Substitutions in a nanobody designed against tropinone reductase I

The target was tropinone reductase I from Pentapetalae, possibly a single domain of it: MTALVTGGTRGIGHAVVEELAELGATVYTCSRNEEALNKCLQEWSVKGFKVNGCVCDVSSRPQRVKLIQNVSSAFHGKLNILVSSITPM

The starting nanobody, numbered sequentially along the chain, was: QVQLVESGGGLVQAGGSLRLSCAASGSTYPIYLMGWYRQAPGKQREVVATSIGSGITVYADSVKGRFTISRDNDKNTVDLQMNNLKPEDTADYYCRALDAISDDDYLDYWGQGTQVTVSS

The two are predicted to dock like this:
């Protein structure tokens, strides 16, 4: 089971990443903030969660295209779940 | 404050069914994530199923095809229909809710639990 969670480094997005990873999902996430992303990825690795990610500003179409390419490569074209995690939604 | 109250637990024979229900009080709008966890004696609590937003449902591999999570956003309730129950499903079942407040913040609520016992 594979999932993309946008904005997974803070707020409810972070909680969603952890919930899905605990359910056994392989998760890909993104953040505009490289330092926050790297910190979260390390924390998730210590917890044994299967989470990867890249820096991406989802308001940018070229960066969204690159994100989807990265996700497709990481999941061998098998994305099951897409979560857009912003508050308020 | 949001409070979660679970109901529907009990004793059932293997192969049977139960329906758990969780009501969230104190919220005036739909809660972003509501899910079910369980804890068997001597084991760590584990997530069973979750409902995210308006249409995403995710299940642990151990319950796929047997359990169905459903949500009523008007009542802020989440139900877990459990079919083909096995002795391994015996646990305390807990409702969890994540209520989004802002971009940086959310509230994490847990219910008190309801006991499910599946006899062989």
């Amino acid at each position: 089971m594979t999932a993309l969670v946008t904005g997974g480094t803070r707020g409810i997005g972070h909680a969603v990443v952890e919930e899905l990873a605990e359910l056994g999902a392989t998760v890909y996430t993104c953040s505009r903030n490289e330092e926050a992303l790297n910190k979260c990825l390390q924390e998730w690795s210590v917890k044994g969660f299967k989470v990867n990610g890249c820096v991406c500003d989802v308001s940018s179409r070229p960066q969204r295209v690159k994100l989807i390419q990265n996700v497709s490569s990481a999941f061998h074209g098998k994305l099951n779940i897409l979560v857009s995690s912003i508050t308020p939604m | 404050q949001v409070q979660l109250v679970e109901s529907g637990g009990g004793l059932v024979q293997a192969g049977g069914s139960l329906r758990l229900s969780c009501a969230a009080s104190g919220s005036t709008y739909p809660i972003y994530l509501m899910g079910w966890y369980r804890q068997a004696p001597g084991k760590q609590r584990e997530v069973v199923a979750t409902s995210i937003g308006s249409g995403i449902t995710v299940y642990a591999d151990s319950v796929k095809g047997r359990f169905t999570i459903s949500r009523d956003n008007d009542k802020n309730t989440v139900d877990l229909q459990m079919n083909n129950l096995k002795p391994e499903d015996t646990a305390d079942y807990y409702c969890r809710a994540l209520d989004a407040i802002s971009d940086d913040d959310y509230l994490d609520y847990w219910g008190q639990g309801t006991q499910v016992t599946v006899s062989s």

All structures and outcomes were computational predictions, and none was confirmed by experiment.

With Tyr32→Met in CDR1, the binder was predicted to end up binding far worse than the starting design, which remained the template. Tyr32 had rested against target Ile12, whereas the mutant could not be placed reliably on the target. A flexible methionine was probably a poor replacement for the broad, rigid ring.

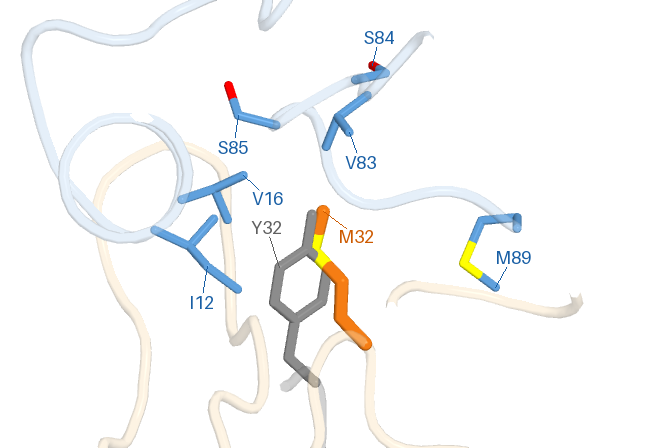
Tyr32→Met near target Ile12, Val16, Val83 and Met89, with the old side chain gray, the new one orange and target residues blue. Throughout, dashed lines are the polar contacts of just the one model drawn; the text goes by what most predictions agree on, which may be fewer bonds.

The modeled complex suggested that Asp99→Leu, Asp103→Pro and Asp105→Tyr, combined in CDR3, loosened binding. Position 99 had no stable contact in either form. Pro103 kept only part of the aspartate's faint contact, with target Arg10 and Thr87, and Tyr105 lost a marginal one with target Gly11. Binder Tyr37 and Ile56 also lost packing against target Glu19 and Val83, respectively. No single substitution could be blamed.

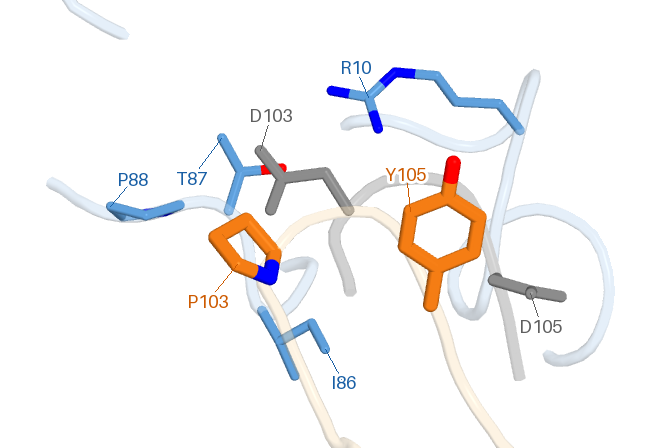
Asp103→Pro and Asp105→Tyr with target Arg10, Ile86, Thr87 and Pro88.

Given Asp103→Ser and Asp104→Asn, the mutant was expected to roughly equal the template in binding. Ser103 only grazed the target. Asp104 had formed a salt bridge with target Arg10, and Asn104 instead hydrogen-bonded to that arginine and lay against it, suggesting that a neutral partner could serve there. Neither substitution was kept.

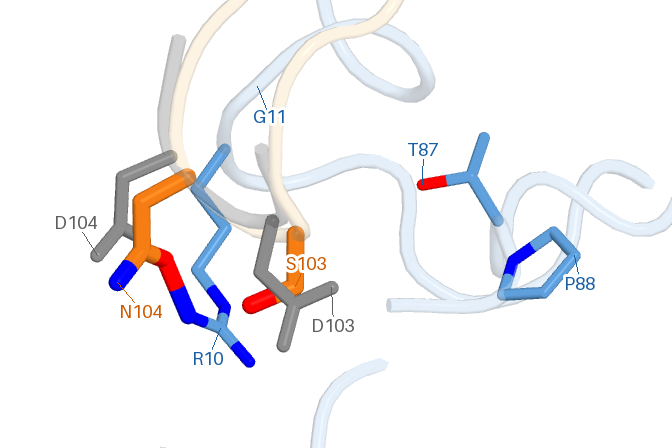
Asp103→Ser and Asp104→Asn with target Arg10, Gly11, Thr87 and Pro88.

As for Ser54→Ala in CDR2 with Asp103→Pro, predicted binding ended up about the same, and the template was retained. Neither residue at position 54 engaged the target steadily, and Pro103 just brushed target Arg10 and Gly11. Binder Ile56 and Leu98 lost their respective contacts with target Val83 and Ile12 at no evident net cost.

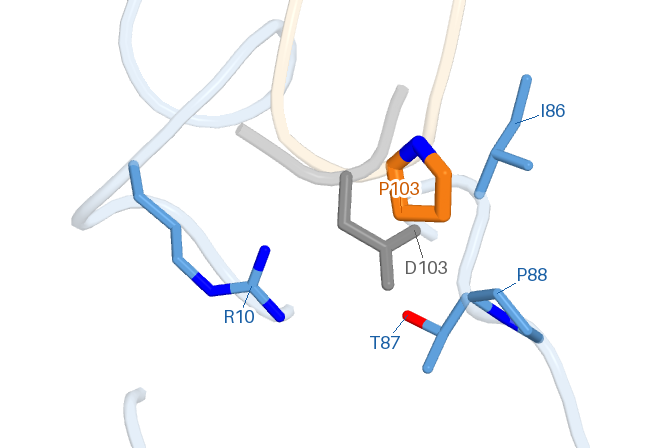
Asp103→Pro with target Arg10, Ile86, Thr87 and Pro88.

Modeling suggested that Leu33→Asp in CDR1 greatly loosened binding. Leu33 had lain against target Glu19, and no dependable binding arrangement emerged for the mutant. That glutamate already hydrogen-bonded to binder Tyr37 and Thr50 and paired with binder Arg96, so a second carboxylate plausibly repelled it and disturbed this network.

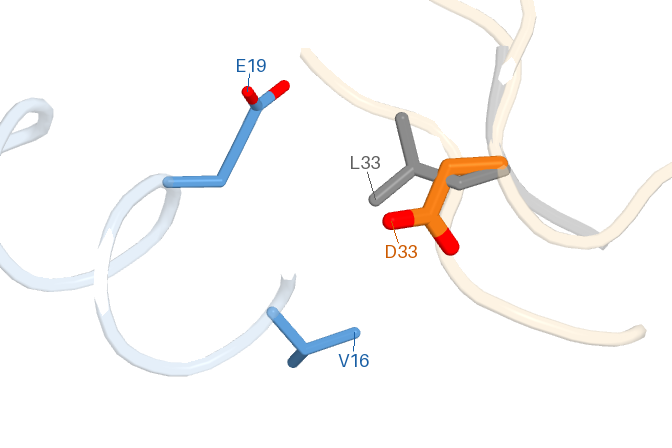
Leu33→Asp, overlaid on the earlier design's pose, beside target Val16 and Glu19.

Given Tyr32→Ala, Val58→Lys and Tyr106→His, the mutant was expected to fall far short of the template in binding. Its position on the target was uncertain. Previously, both tyrosines had contacted target Ile12, and Val58 had sat among target Met1, Leu20, Leu23 and Ile81. Lost aromatic surface or a charge in that hydrophobic patch could have been responsible, but the effects were not separated.

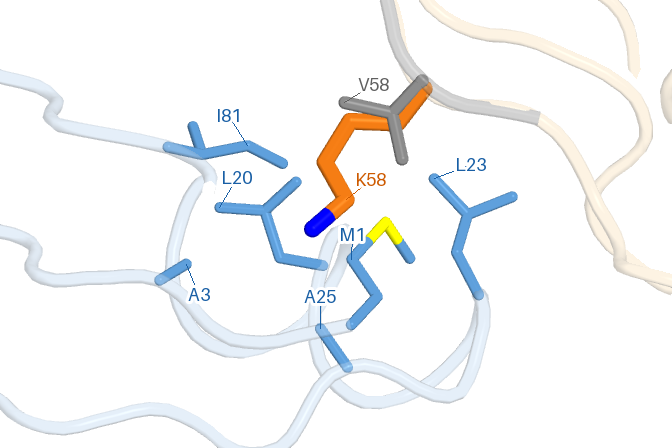
Val58→Lys, overlaid on the earlier design's pose, among target Met1, Leu20, Leu23 and Ile81.

With Asp103→Pro alone, the binder was predicted to bind far worse. The aspartate's light contacts with target Arg10, Gly11, Thr87 and Pro88 disappeared. These did not explain so large a loss, especially as the same proline had been tolerated alongside Ser54→Ala.

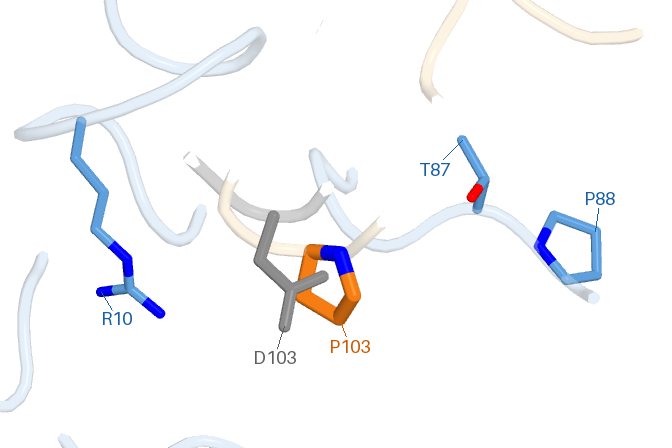
Asp103→Pro with target Arg10, Thr87 and Pro88.

The modeled complex suggested that Leu33→Val with Tyr59→Met tightened binding, and this mutant became the template. The shorter Val33 no longer pressed against target Glu19 and only skimmed it, along with target Ile12 and Val16. In CDR2, Met59 kept a slight contact with target Leu23 but lost one with target Met1. Binder Ala100 gained packing against target Ile12, while binder Ile56 lost it with target Val83. A smaller uncharged residue may have eased crowding around the glutamate, although neither substitution was tested alone.

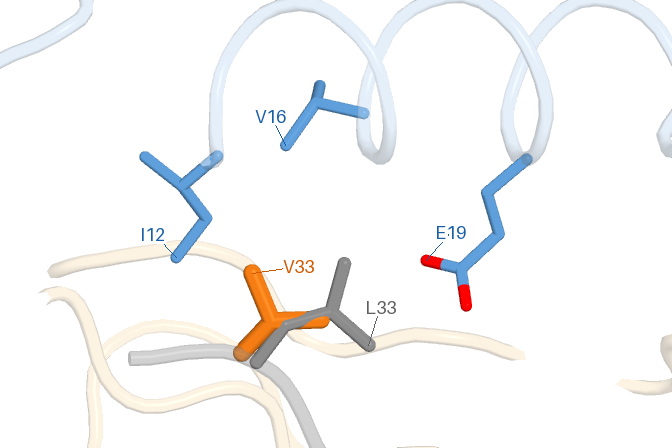
Leu33→Val with target Ile12, Val16 and Glu19.

Given Leu98→Phe in CDR3, binding was expected to fall far below that of the new template. Leu98 had packed against target Ile12, and the mutant yielded no reliable complex. Since both side chains are hydrophobic, the likelier difficulty was the size and shape of the ring.

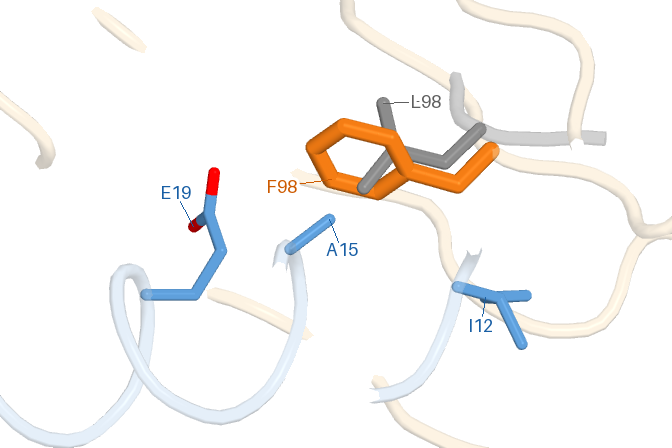
Leu98→Phe with target Ile12, Ala15 and Glu19.

As for Thr50→Arg in CDR2, computed binding ended up far worse. Thr50 had hydrogen-bonded to target Glu19 and fitted against both it and target Leu23, but the mutant had no well-defined placement. Despite its complementary charge, arginine was probably too large for a site where binder Arg96 already paired with the glutamate.

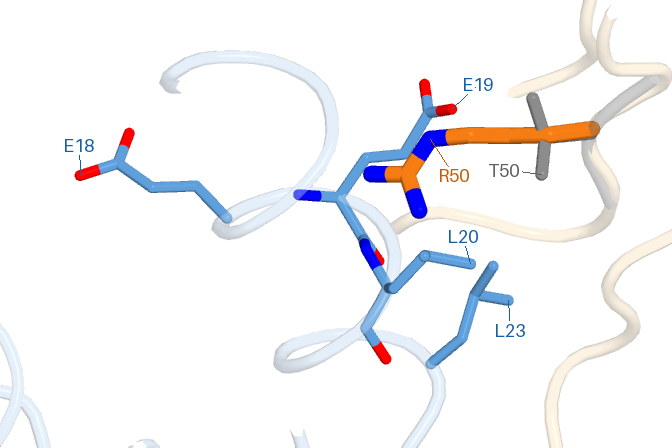
Thr50→Arg, overlaid on the earlier design's pose, near target Glu18, Glu19, Leu20 and Leu23.

The model indicated that Ile56→Phe, Ser102→Gly and Asp104→Tyr together greatly weakened binding. Phe56 preserved the contact with target Ile81. Gly102 lost the serine's backbone hydrogen bond to target Thr87 and its packing against target Met89. Tyr104 exchanged the salt bridge for packing against target Arg10 and Ser85 and a main-chain hydrogen bond with target Ile12, against which binder Ala100 no longer packed. The losses apparently outweighed the gains, but could not be assigned to one substitution.

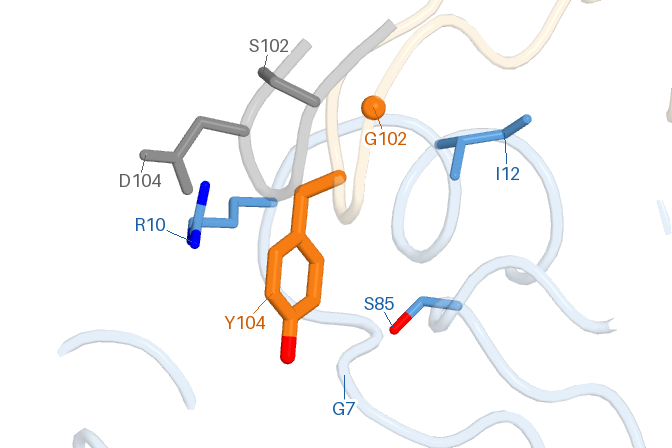
Asp104→Tyr and Ser102→Gly, with the old binder overlaid on the new pose, near target Gly7, Arg10, Ile12 and Ser85.

Given Asp99→Glu, the mutant was expected to surpass the template in binding, and it was carried forward. Asp99 had grazed target Ile12, whereas Glu99, equally charged but longer, made no persistent contact. Binder Ile56 regained packing against target Val83, and binder Ala100 lost it with target Ile12. The contacts offered no clear explanation for the gain.

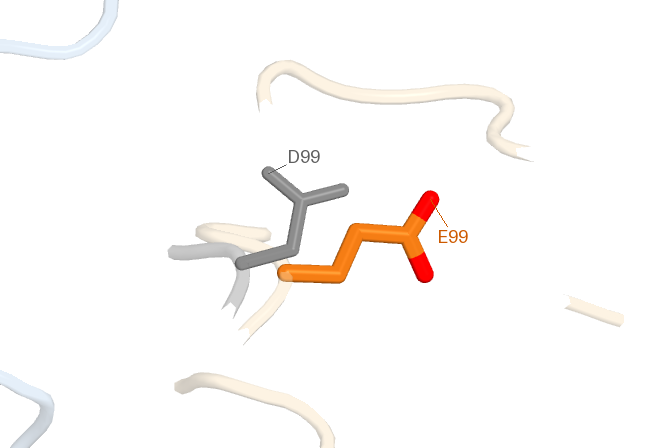
Asp99→Glu, with no target residue close enough to be drawn.

With Val33→Asp and Thr50→Ser, the binder was predicted to bind far worse. Both original residues had bordered target Glu19, and the mutant could not be positioned with confidence. Serine retained a hydroxyl but lacked threonine's methyl group for packing. Its effect was not isolated, and the result was also consistent with repulsion from an aspartate at position 33, as inferred earlier.

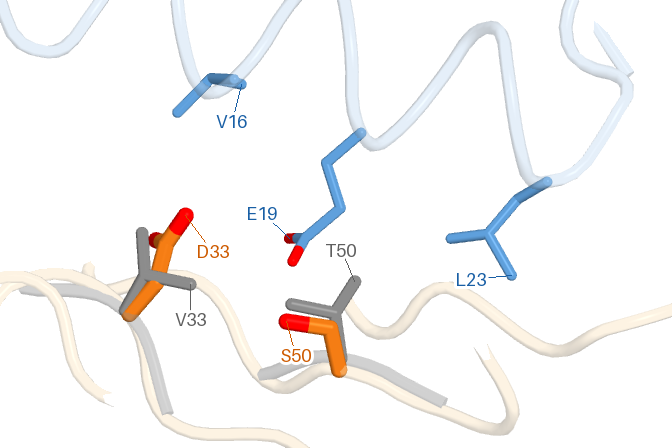
Thr50→Ser and Val33→Asp, overlaid on the earlier design's pose, near target Val16, Glu19 and Leu23.

The modeled complex suggested that Ile101→Pro, Asp103→Tyr and Asp105→Tyr tightened binding, and all three entered the template. Asp103 had made no steady contact in the preceding template. Tyr103 lay against target Gly7, Ile12, Gly13 and Ser85, hydrogen-bonded to the backbone of target Thr6, and formed a main-chain hydrogen bond with target Ile12. Position 101 stayed out of steady contact, and position 105 still only brushed target Gly11. Binder Tyr32 gained contact with target Met89, while binder Ile56 and Asp104 lost packing against target Val83 and Arg10, respectively, though the salt bridge persisted. Tyr103 made the most extensive new contacts, but its share of the gain was not isolated.

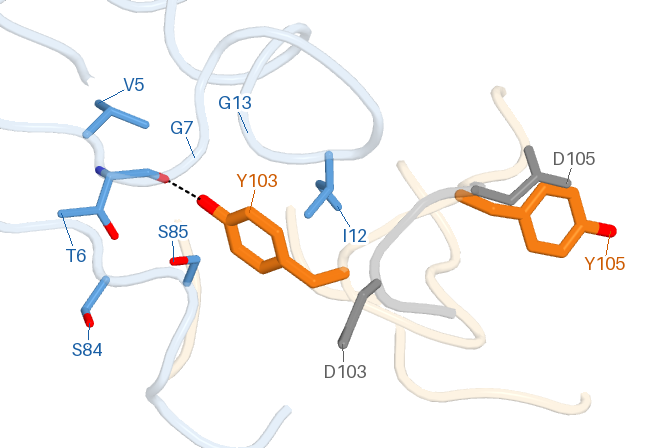
Asp103→Tyr and Asp105→Tyr with target Thr6, Gly7, Ile12, Gly13 and Ser85.

Given Thr50→Tyr, the mutant was expected to bind far less well than the template. Tyr50 still packed against target Glu19 and Leu23, but its hydrogen bonds now went to the backbone of target Glu19 and Leu20. Binder Ile52 lost contact with target Leu20, while binder Asp104 regained packing against target Arg10. As with arginine, the site appeared to accommodate a large side chain poorly.

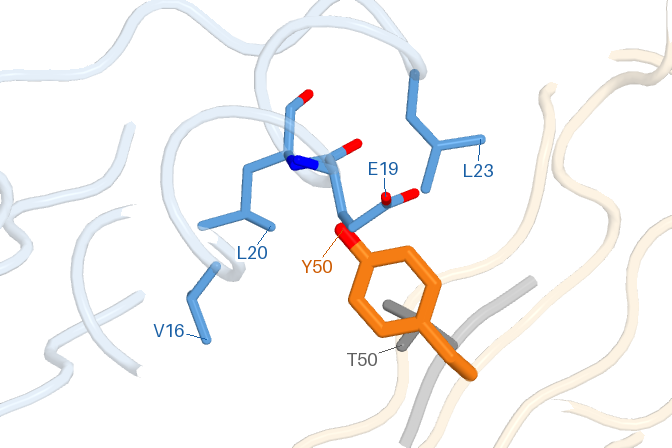
Thr50→Tyr with target Val16, Glu19, Leu20 and Leu23.

As for Tyr103→Pro, predicted binding ended up worse. Pro103 kept the main-chain hydrogen bond with target Ile12 but lost the ring's packing and the bond to target Thr6. A new hydrogen bond from binder Tyr32 to the backbone of target Ser84 did not compensate. This supported a contribution from the tyrosine side chain, although proline may also have constrained the loop.

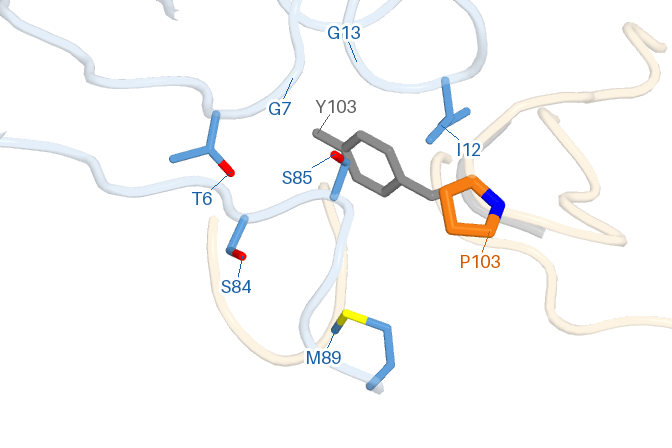
Tyr103→Pro with target Thr6, Gly7, Ile12, Gly13, Ser84 and Ser85.

Modeling suggested that Asp104→Trp left binding essentially unchanged, and it was not adopted. The salt bridge to target Arg10 gave way to packing against target Gly7, Arg10 and Ser85. The broad indole surface presumably made up for the lost charge pair.

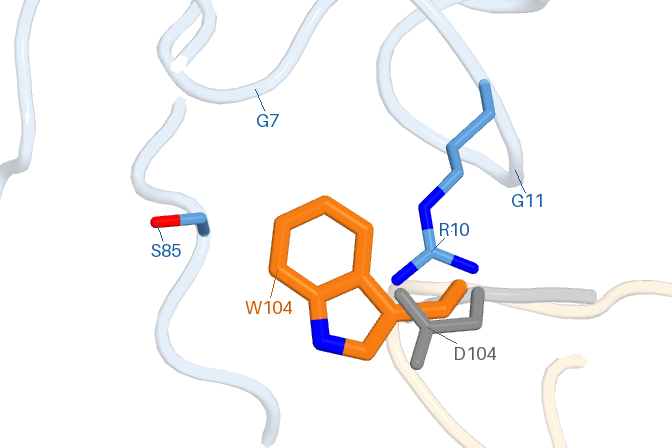
Asp104→Trp with target Gly7, Arg10, Gly11 and Ser85.

The best design carried Leu33→Val, Tyr59→Met, Asp99→Glu, Ile101→Pro, Asp103→Tyr and Asp105→Tyr. It was predicted to bind far better than the starting nanobody, with a confidently modeled interface. Its sequence was: QVQLVESGGGLVQAGGSLRLSCAASGSTYPIYVMGWYRQAPGKQREVVATSIGSGITVMADSVKGRFTISRDNDKNTVDLQMNNLKPEDTADYYCRALEAPSYDYYLDYWGQGTQVTVSS

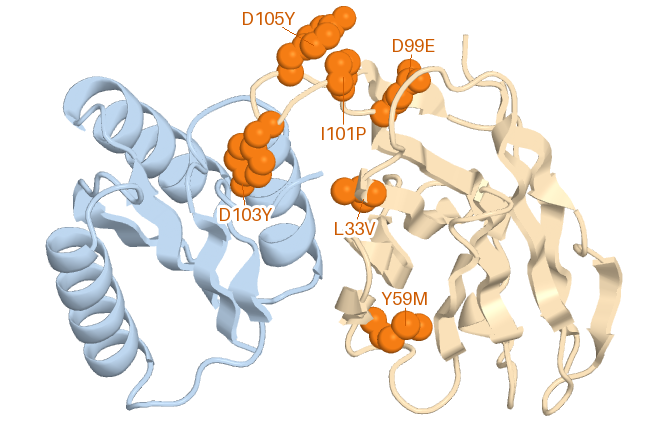
The final complex, with the target pale blue, the binder pale orange and side chains differing from the start as orange spheres.

Overall, the predictions favored a binder that met target Glu19 with hydrogen bonds from Tyr37 and a compact Thr50, a salt bridge from Arg96, and a small uncharged neighbor at position 33. Aliphatic binder residues Val47, Ile52, Ile56 and Val58 covered the hydrophobic surface around target Val16, Leu20, Leu23 and Ile81. Binder Tyr32, Leu98, Tyr103 and Tyr106 surrounded target Ile12, with the tyrosine at 103 supplying both packing and hydrogen bonds to the target backbone. Binder position 104, facing target Arg10, was more permissive, accepting aspartate, tryptophan or, alongside Ser103, asparagine. The binder changes that the predictions disfavored were aspartate at 33, bulky residues at 50, phenylalanine at 98, loss of the ring at 32 and, in most settings, proline at 103. Lysine at 58 was also suspect, though it was tested only in combination.